Designing a minibinder against a Dreissena polymorpha protein

The target was the caspase recruitment domain-containing protein of Dreissena polymorpha.

Target sequence: MILDVKDEFDSRYGKKYIAIMADTIKPLIVPSKVTCYLRSTRVISEEEVQLINNAEMMQGIEKAVDTLLDKMQQRHVYWYSHFVEALRHADMTEAVELLDIPELHTGIMLYNV

Starting binder: MSFESRRARLFVAPPRSVKKRLRRLLRSRGSGRRPAIEASLDEFFDEAEEEAEEAASSSSSSSSR

Folding the sequences together gives this model.
Amino acid sequence: MILDVKDEFDSRYGKKYIAIMADTIKPLIVPSKVTCYLRSTRVISEEEVQLINNAEMMQGIEKAVDTLLDKMQQRHVYWYSHFVEALRHADMTEAVELLDIPELHTGIMLYNV
Amino acid sequence: MSFESRRARLFVAPPRSVKKRLRRLLRSRGSGRRPAIEASLDEFFDEAEEEAEEAASSSSSSSSR
């Protein structure tokens, strides 16, 4: 069984890309809006929402985003796609522009060879 | 295109146009950390290209050393 290119991006390249872009995107994110969507679609649990909310209160938005990403990466092959979808639903358009580049996801699979 | 090109798609790096678009977006935002971010993106894409070249070289037609 061959791993899908989208799966490979999410598990292999998505983590590194997010780490590179972190300082740029974190100020653009409201963690509570993102976790609300992820909870409603059951990507994360209520316990995880509480962990993220506590991190925001105690240590700030950047730590909350770090915690969110860590939990998503632990749980879901498609964590990157789910994260971008949550940002789009939460109207964080600036963050979406930096993270959702269709050629990065599908262009890798379709246009190079 | 042969079945070899299908296998190579599993290890392919992003196109150069994607790298240019990301740099343009970062430049338009005017981040003070832009040079460090661009350097890290260059490393990221270079590593992906290197993996794609290795996969294509080992799984594609014979060498032309």

All structures and binding outcomes here were computed from predicted interfaces, and none was measured.

The first mutant, R7T/A48I, was predicted to outperform the starting design, and it became the running best. The model had been unable to place the starting binder reliably. Now the binder's Ile48, in its second helix, rested against target Tyr13, while Thr7, in its strand, made no consistent contact. Isoleucine offers an aromatic ring more nonpolar surface than alanine does, which may have helped anchor the helix, although the two changes were not tested separately.

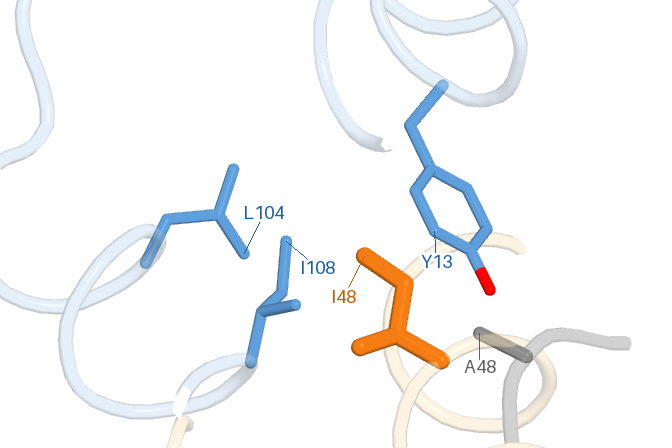
A48I is shown with target Tyr13, Leu104 and Ile108, with the old side chain gray, the new one orange and target residues blue, as in all the close-ups. Each close-up shows one of several predicted models, with close polar atoms joined by dashes; a bond that most other predictions lack is treated as absent in the text.

The predicted outcome for R21S/L41T/E47Q, compared with the running best, was a loss, and the mutant was dropped. In the binder's first helix, Arg21 had formed a salt bridge with target Glu103 and a hydrogen bond to the backbone of Glu97. In the second, Leu41 had lain against target Tyr17, Ile20 and Met21, and Glu47 had paired with target Lys16. The mutant could not be placed with confidence. Removing two charges and shrinking a hydrophobic side chain plausibly loosened both helices.

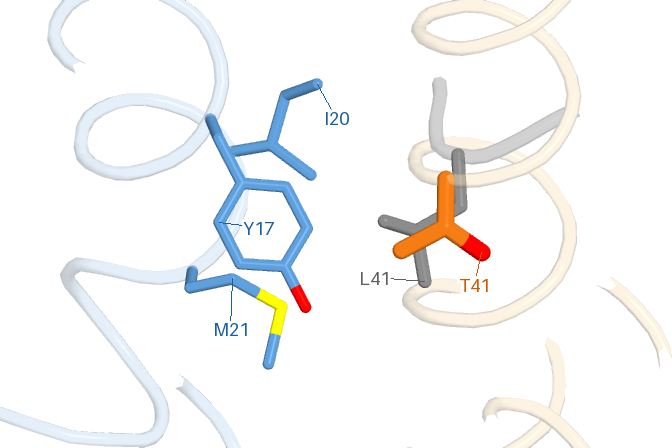
L41T is shown with target Tyr17, Ile20 and Met21.

Given P14N/R29L, the model expected improved binding, and both changes were carried forward. Binder loop position 14 had no lasting contact before or after. Arg29, in the first helix, had touched target Leu28 and formed a salt bridge with Glu94. Leu29 gave up the bridge but lay against Leu28, Glu94 and Leu98, suggesting that this leucine-lined spot suits a nonpolar residue. The whole pose also shifted, so the gain need not have been local. Binder Arg9 acquired a backbone hydrogen bond with target Gly107, binder Leu10 reached Phe9 and Tyr13, and binder Leu22 left Tyr17.

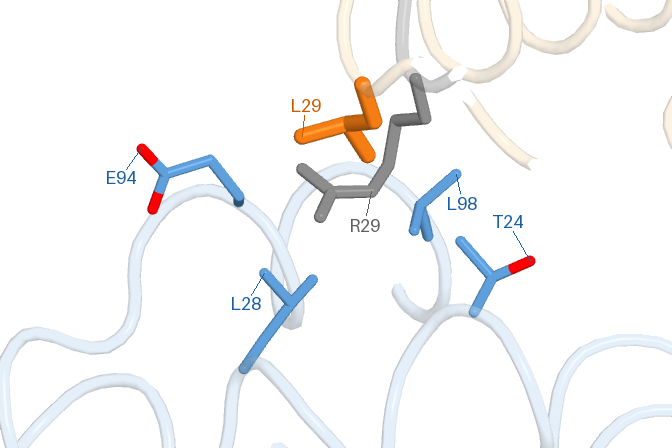
R29L is shown with target Thr24, Leu28, Glu94 and Leu98.

Relative to the running best, R9L/S17G probably bound about the same in the model, and it was not kept. Leu9, in the binder's strand, retained the backbone hydrogen bond to target Gly107 and added contact with Met109. Position 17, in the first helix, did not engage the target steadily as either serine or glycine. A bond between backbones can survive a side-chain swap, which may explain the tolerance at position 9.

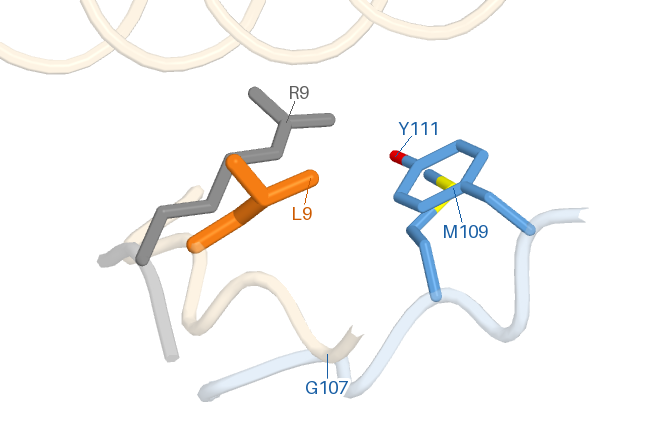
R9L is shown with target Gly107, Met109 and Tyr111.

When A13F/L22F/E47K was modeled, it appeared to impair binding severely, and it was discarded. The binder's loop residue Ala13 had shared a backbone hydrogen bond with target Glu103, Leu22 had touched target Leu98, and Glu47 had paired with target Lys16. No reliable pose remained. Lysine at position 47 would replace attraction to Lys16 with repulsion, and either new phenylalanine might have crowded its surroundings.

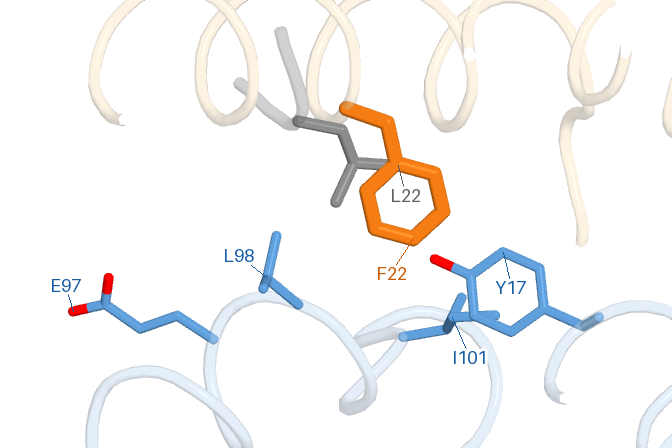
L22F is shown with target Tyr17, Glu97, Leu98 and Ile101.

Following S40I/F44V, the binder was predicted to bind much more weakly, so the running best stood. Both positions lay in the binder's second helix. Ser40 had touched target Ile20, while Phe44 had spread across Phe9, Tyr13, Lys16, Tyr17 and Ile20. The model could no longer settle on a pose. Valine cannot cover a broad, largely aromatic patch as a phenyl ring can, making F44V a likely cause, although the added bulk at position 40 may also have mattered.

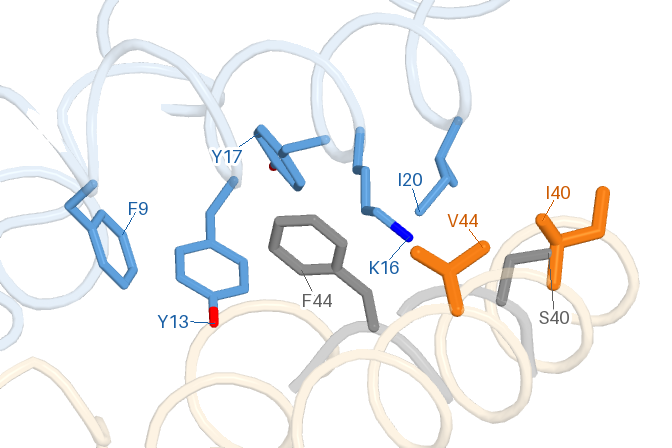
F44V and S40I are shown with target Phe9, Tyr13, Lys16, Tyr17 and Ile20.

The mutant F3L/L25Y was predicted to fall far short of the running best and was set aside. Phe3, near the binder's N-terminus, had made no consistent contact, whereas Leu25 in the first helix had sat against target Glu97 and Leu98. The mutant's placement was uncertain. A rigid tyrosine ring with a polar tip may have fitted poorly where the compact leucine had been.

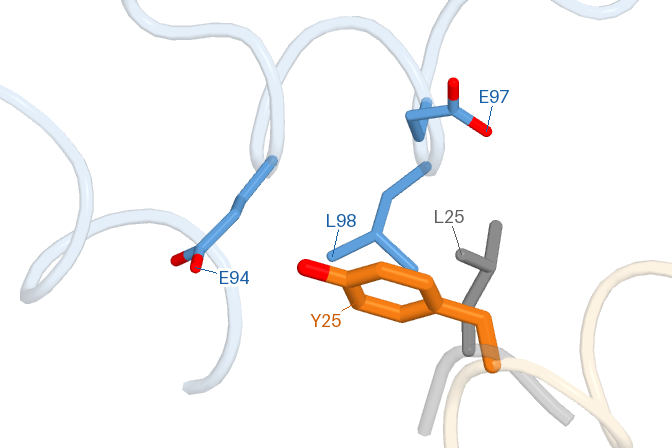
L25Y is shown with target Glu94, Glu97 and Leu98.

For R9P/L10V, the computed outcome was roughly a wash, and neither change was adopted. Pro9 lay against target Gly107 and kept the backbone hydrogen bond to it, presumably through its carbonyl, since proline has no amide hydrogen to donate. Next along the binder's strand, Leu10 had touched target Val5, Glu8, Phe9 and Tyr13, while the shorter Val10 reached only Glu8 and Tyr13. The strand seemed to tolerate this reduced coverage.

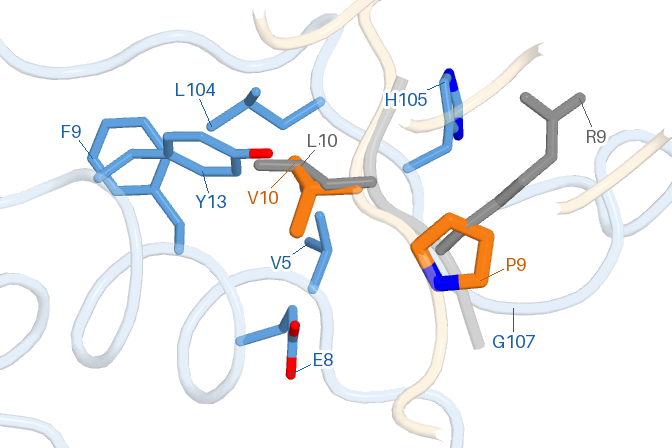
L10V and R9P are shown with target Val5, Glu8, Phe9, Tyr13, Leu104, His105 and Gly107.

With A8V/A13P/E51N, the model expected stronger binding, and this mutant became the running best. In the binder's strand, Ala8 had only grazed the target, whereas Val8 nestled against Val5, Gly107 and Met109. Pro13 lost the backbone bond to target Glu103 and merely brushed Thr106. In the second helix, Asn51 kept a hydrogen bond to target Tyr13 but gave up the glutamate's packing on that ring and its salt bridge with Arg12.

The backbone pairing changed as well. Binder Ser5 and Thr7 gained bonds with target Asn112 and Leu110, and binder Arg6 met Met109. Meanwhile, binder Arg9 and Phe11 lost their bonds with Gly107 and His105, and binder Leu10 left Phe9. Valine favors extended strands and may have encouraged this new pairing with the target's strand, though its effect was not isolated.

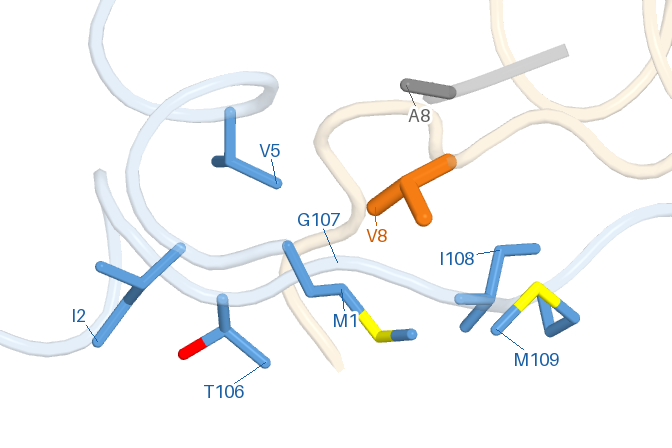
A8V is shown with target Met1, Ile2, Val5, Thr106, Gly107, Ile108 and Met109.

In the model, F44S/E47L probably bound far worse than the running best, and it was rejected. Binder Phe44 had covered target Tyr13, Lys16, Tyr17 and Ile20, and Glu47 had rested on Tyr13 and Lys16 while forming its salt bridge with the lysine. Without the ring and the charge, no dependable pose emerged. This agreed with the earlier losses involving these positions, although neither was ever changed alone.

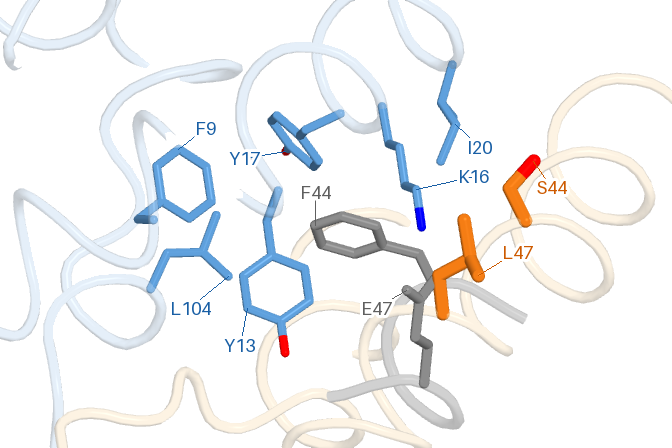
F44S and E47L, laid onto the earlier design's pose, are shown with target Phe9, Tyr13, Lys16, Tyr17, Ile20 and Leu104.

Modeling F11M/F45M suggested sharply impaired binding, and the mutant was not retained. Met11, in the loop after the binder's strand, still touched target Ile108 but lacked the backbone bond that Phe11 had made with Thr106. Met45, in the second helix, touched target Leu104 as Phe45 had. Elsewhere, binder Val18 gained contact with Ile101, binder Leu10 lost Val5 and its bond to Glu8, and binder Leu26 lost Leu98. These shifts did not fully explain so large a drop. Flexible methionines may have supported the interface, or the binder's own fold, less well than rigid rings.

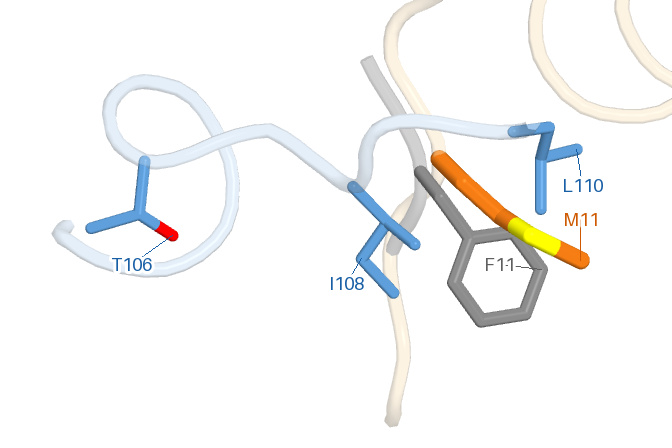
F11M is shown with target Thr106, Ile108 and Leu110.

After L25R/N51W/A55M, predicted binding was weaker, and the running best stayed. Binder Arg25 still touched target Glu97 and hydrogen bonded to its backbone, but lost Leu98. In the second helix, Trp51 traded the hydrogen bond to target Tyr13 for packing on Val5, Glu8 and Tyr13, and Met55 reached Met109 where alanine had only skimmed Leu110. Binder Val8 gained Tyr111, but Ser5 lost its backbone bond with target Asn112, and binder Arg6 left Met109 and Tyr111. The larger side chains may have won their contacts at the expense of the strand pairing.

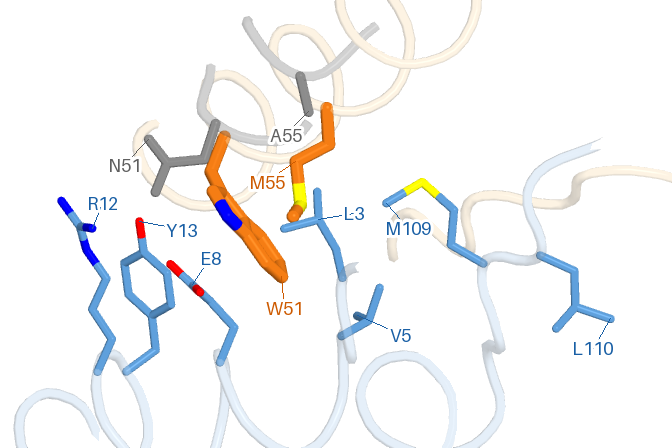
N51W and A55M are shown with target Leu3, Val5, Glu8, Arg12, Tyr13, Met109 and Leu110.

The mutant L10V/S17G was predicted to surpass the running best and replaced it. Binder Leu10 had touched target Val5, Tyr13 and Leu104, with a backbone hydrogen bond to Glu8. Val10 instead lay against Glu8, Phe9 and Tyr13, and position 17 again had no stable contact. Both changes had appeared earlier in neutral mutants, so their value apparently depended on context. Valine may have suited the rearranged strand, but the contacts alone did not account for the gain.

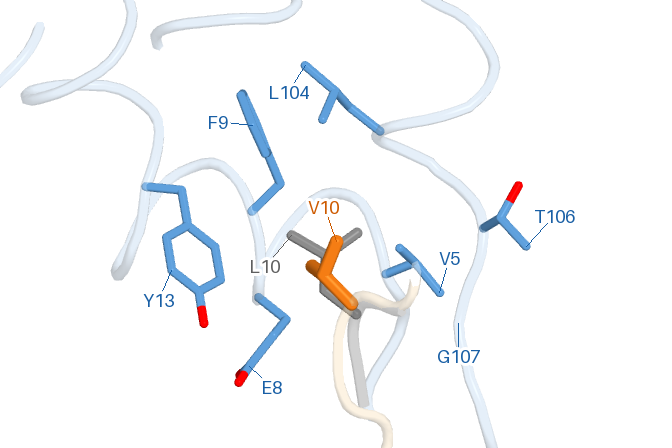
L10V is shown with target Val5, Glu8, Phe9, Tyr13, Leu104, Thr106 and Gly107.

The modeled result of V8L/S40W was a large loss, and both changes were dropped. Binder Val8 had fitted against target Val5 and Met109, and Ser40 against Ile20. The mutant had no trustworthy placement. Leucine is longer than valine and favors strands less, while tryptophan is far larger than serine. Both mutants that enlarged position 40 fared badly, hinting at limited room there, although each carried another suspect change.

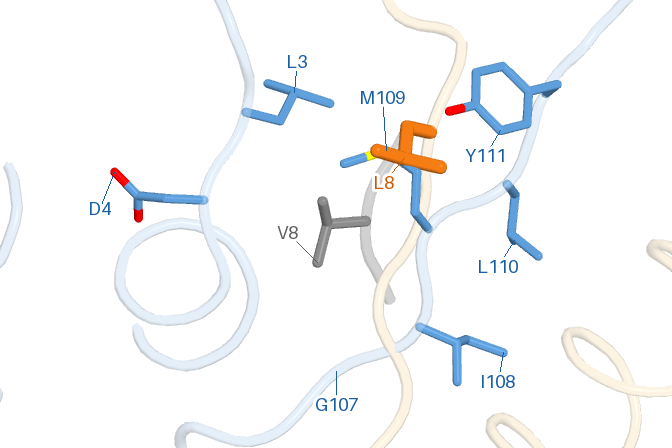
V8L, laid onto the earlier design's pose, is shown with target Leu3, Asp4, Gly107, Ile108, Met109, Leu110 and Tyr111.

Given A56I/S61A, the model anticipated better binding, and the pair was kept. Ala56, in the binder's second helix, had hardly reached target Ile108 and Leu110, whereas Ile56 packed against both. Position 61 made no regular contact in either form. Binder Phe3 also gained contact with Tyr111, while binder Arg9 lost Leu110. Fuller coverage of the hydrophobic side chains on the target's strand was the likeliest explanation, though it was not tested alone.

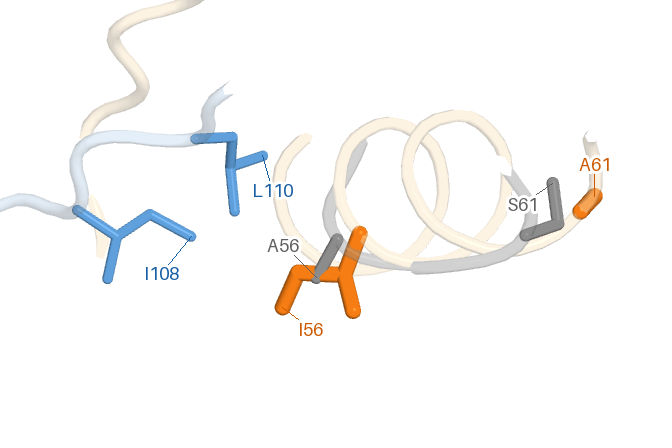
A56I and S61A are shown with target Ile108 and Leu110.

Compared with the running best, V18A/S62L probably bound much worse in the model, and it was discarded. Ala18, in the binder's first helix, still touched target Glu103, while Leu62, in its tail, lost the serine's faint contact with Val113. Binder Arg21, Leu22 and Phe44 gained contacts with target Glu97, Leu98 and Phe9, respectively. However, binder Phe3 left Tyr111, and Ser5 lost both its packing and its backbone bond with Asn112. That end of the strand pairing may have frayed, but the local contacts did not reveal why.

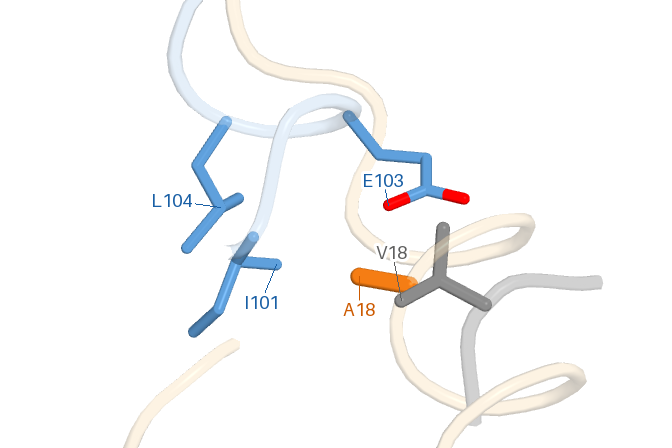
V18A is shown with target Ile101, Glu103 and Leu104.

The best design overall was therefore the one reached with A56I/S61A, carrying R7T/A8V/L10V/A13P/P14N/S17G/R29L/A48I/E51N/A56I/S61A. It had a confidently modeled interface and was predicted to bind far better than the starting design.

Final binder: MSFESRTVRVFVPNPRGVKKRLRRLLRSLGSGRRPAIEASLDEFFDEIEENAEEAISSSSASSSR

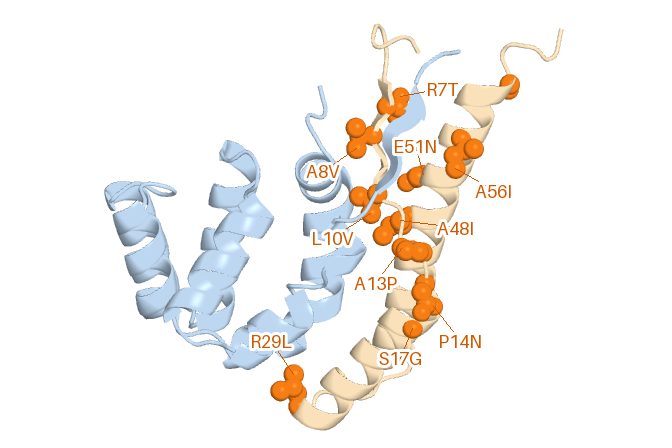
The whole final complex is shown with the target pale blue, the binder pale orange and the side chains that differ from the start as orange spheres.

The predictions favored a binder that paired a strand with the target's C-terminal stretch and covered the neighboring surface with two helices. The backbones of binder Ser5, Thr7, Arg9 and Phe11 bonded to target Asn112, Leu110, Ile108 and Thr106, respectively. The best design had compact, strand-forming valines at positions 8 and 10, with Phe11 and Ile56 covering target Ile108 and Ile56 also reaching Leu110.

On the second helix, the model favored aromatic Phe44 and aliphatic Leu41 and Ile48 over the patch formed by target Tyr13, Tyr17, Ile20 and Met21, with Phe45 against Leu104. Around them were a small residue at position 40, an acid at 47 for target Lys16, and a hydrogen-bonding side chain at 51 for Tyr13. On the first helix, it favored leucines at 25 and 29 against target Leu98, with Val18 and positively charged Arg21 beside Glu103.

Because the changes always came in groups, the warnings were tentative. The predictions argued against replacing the phenylalanines at binder positions 11, 44 and 45, removing the charges at 21 and 47, shrinking 18 or 41, or putting bulkier residues at 22, 25, 40 and 51. New side-chain contacts did not compensate in the mutants that lost backbone pairing with target Asn112.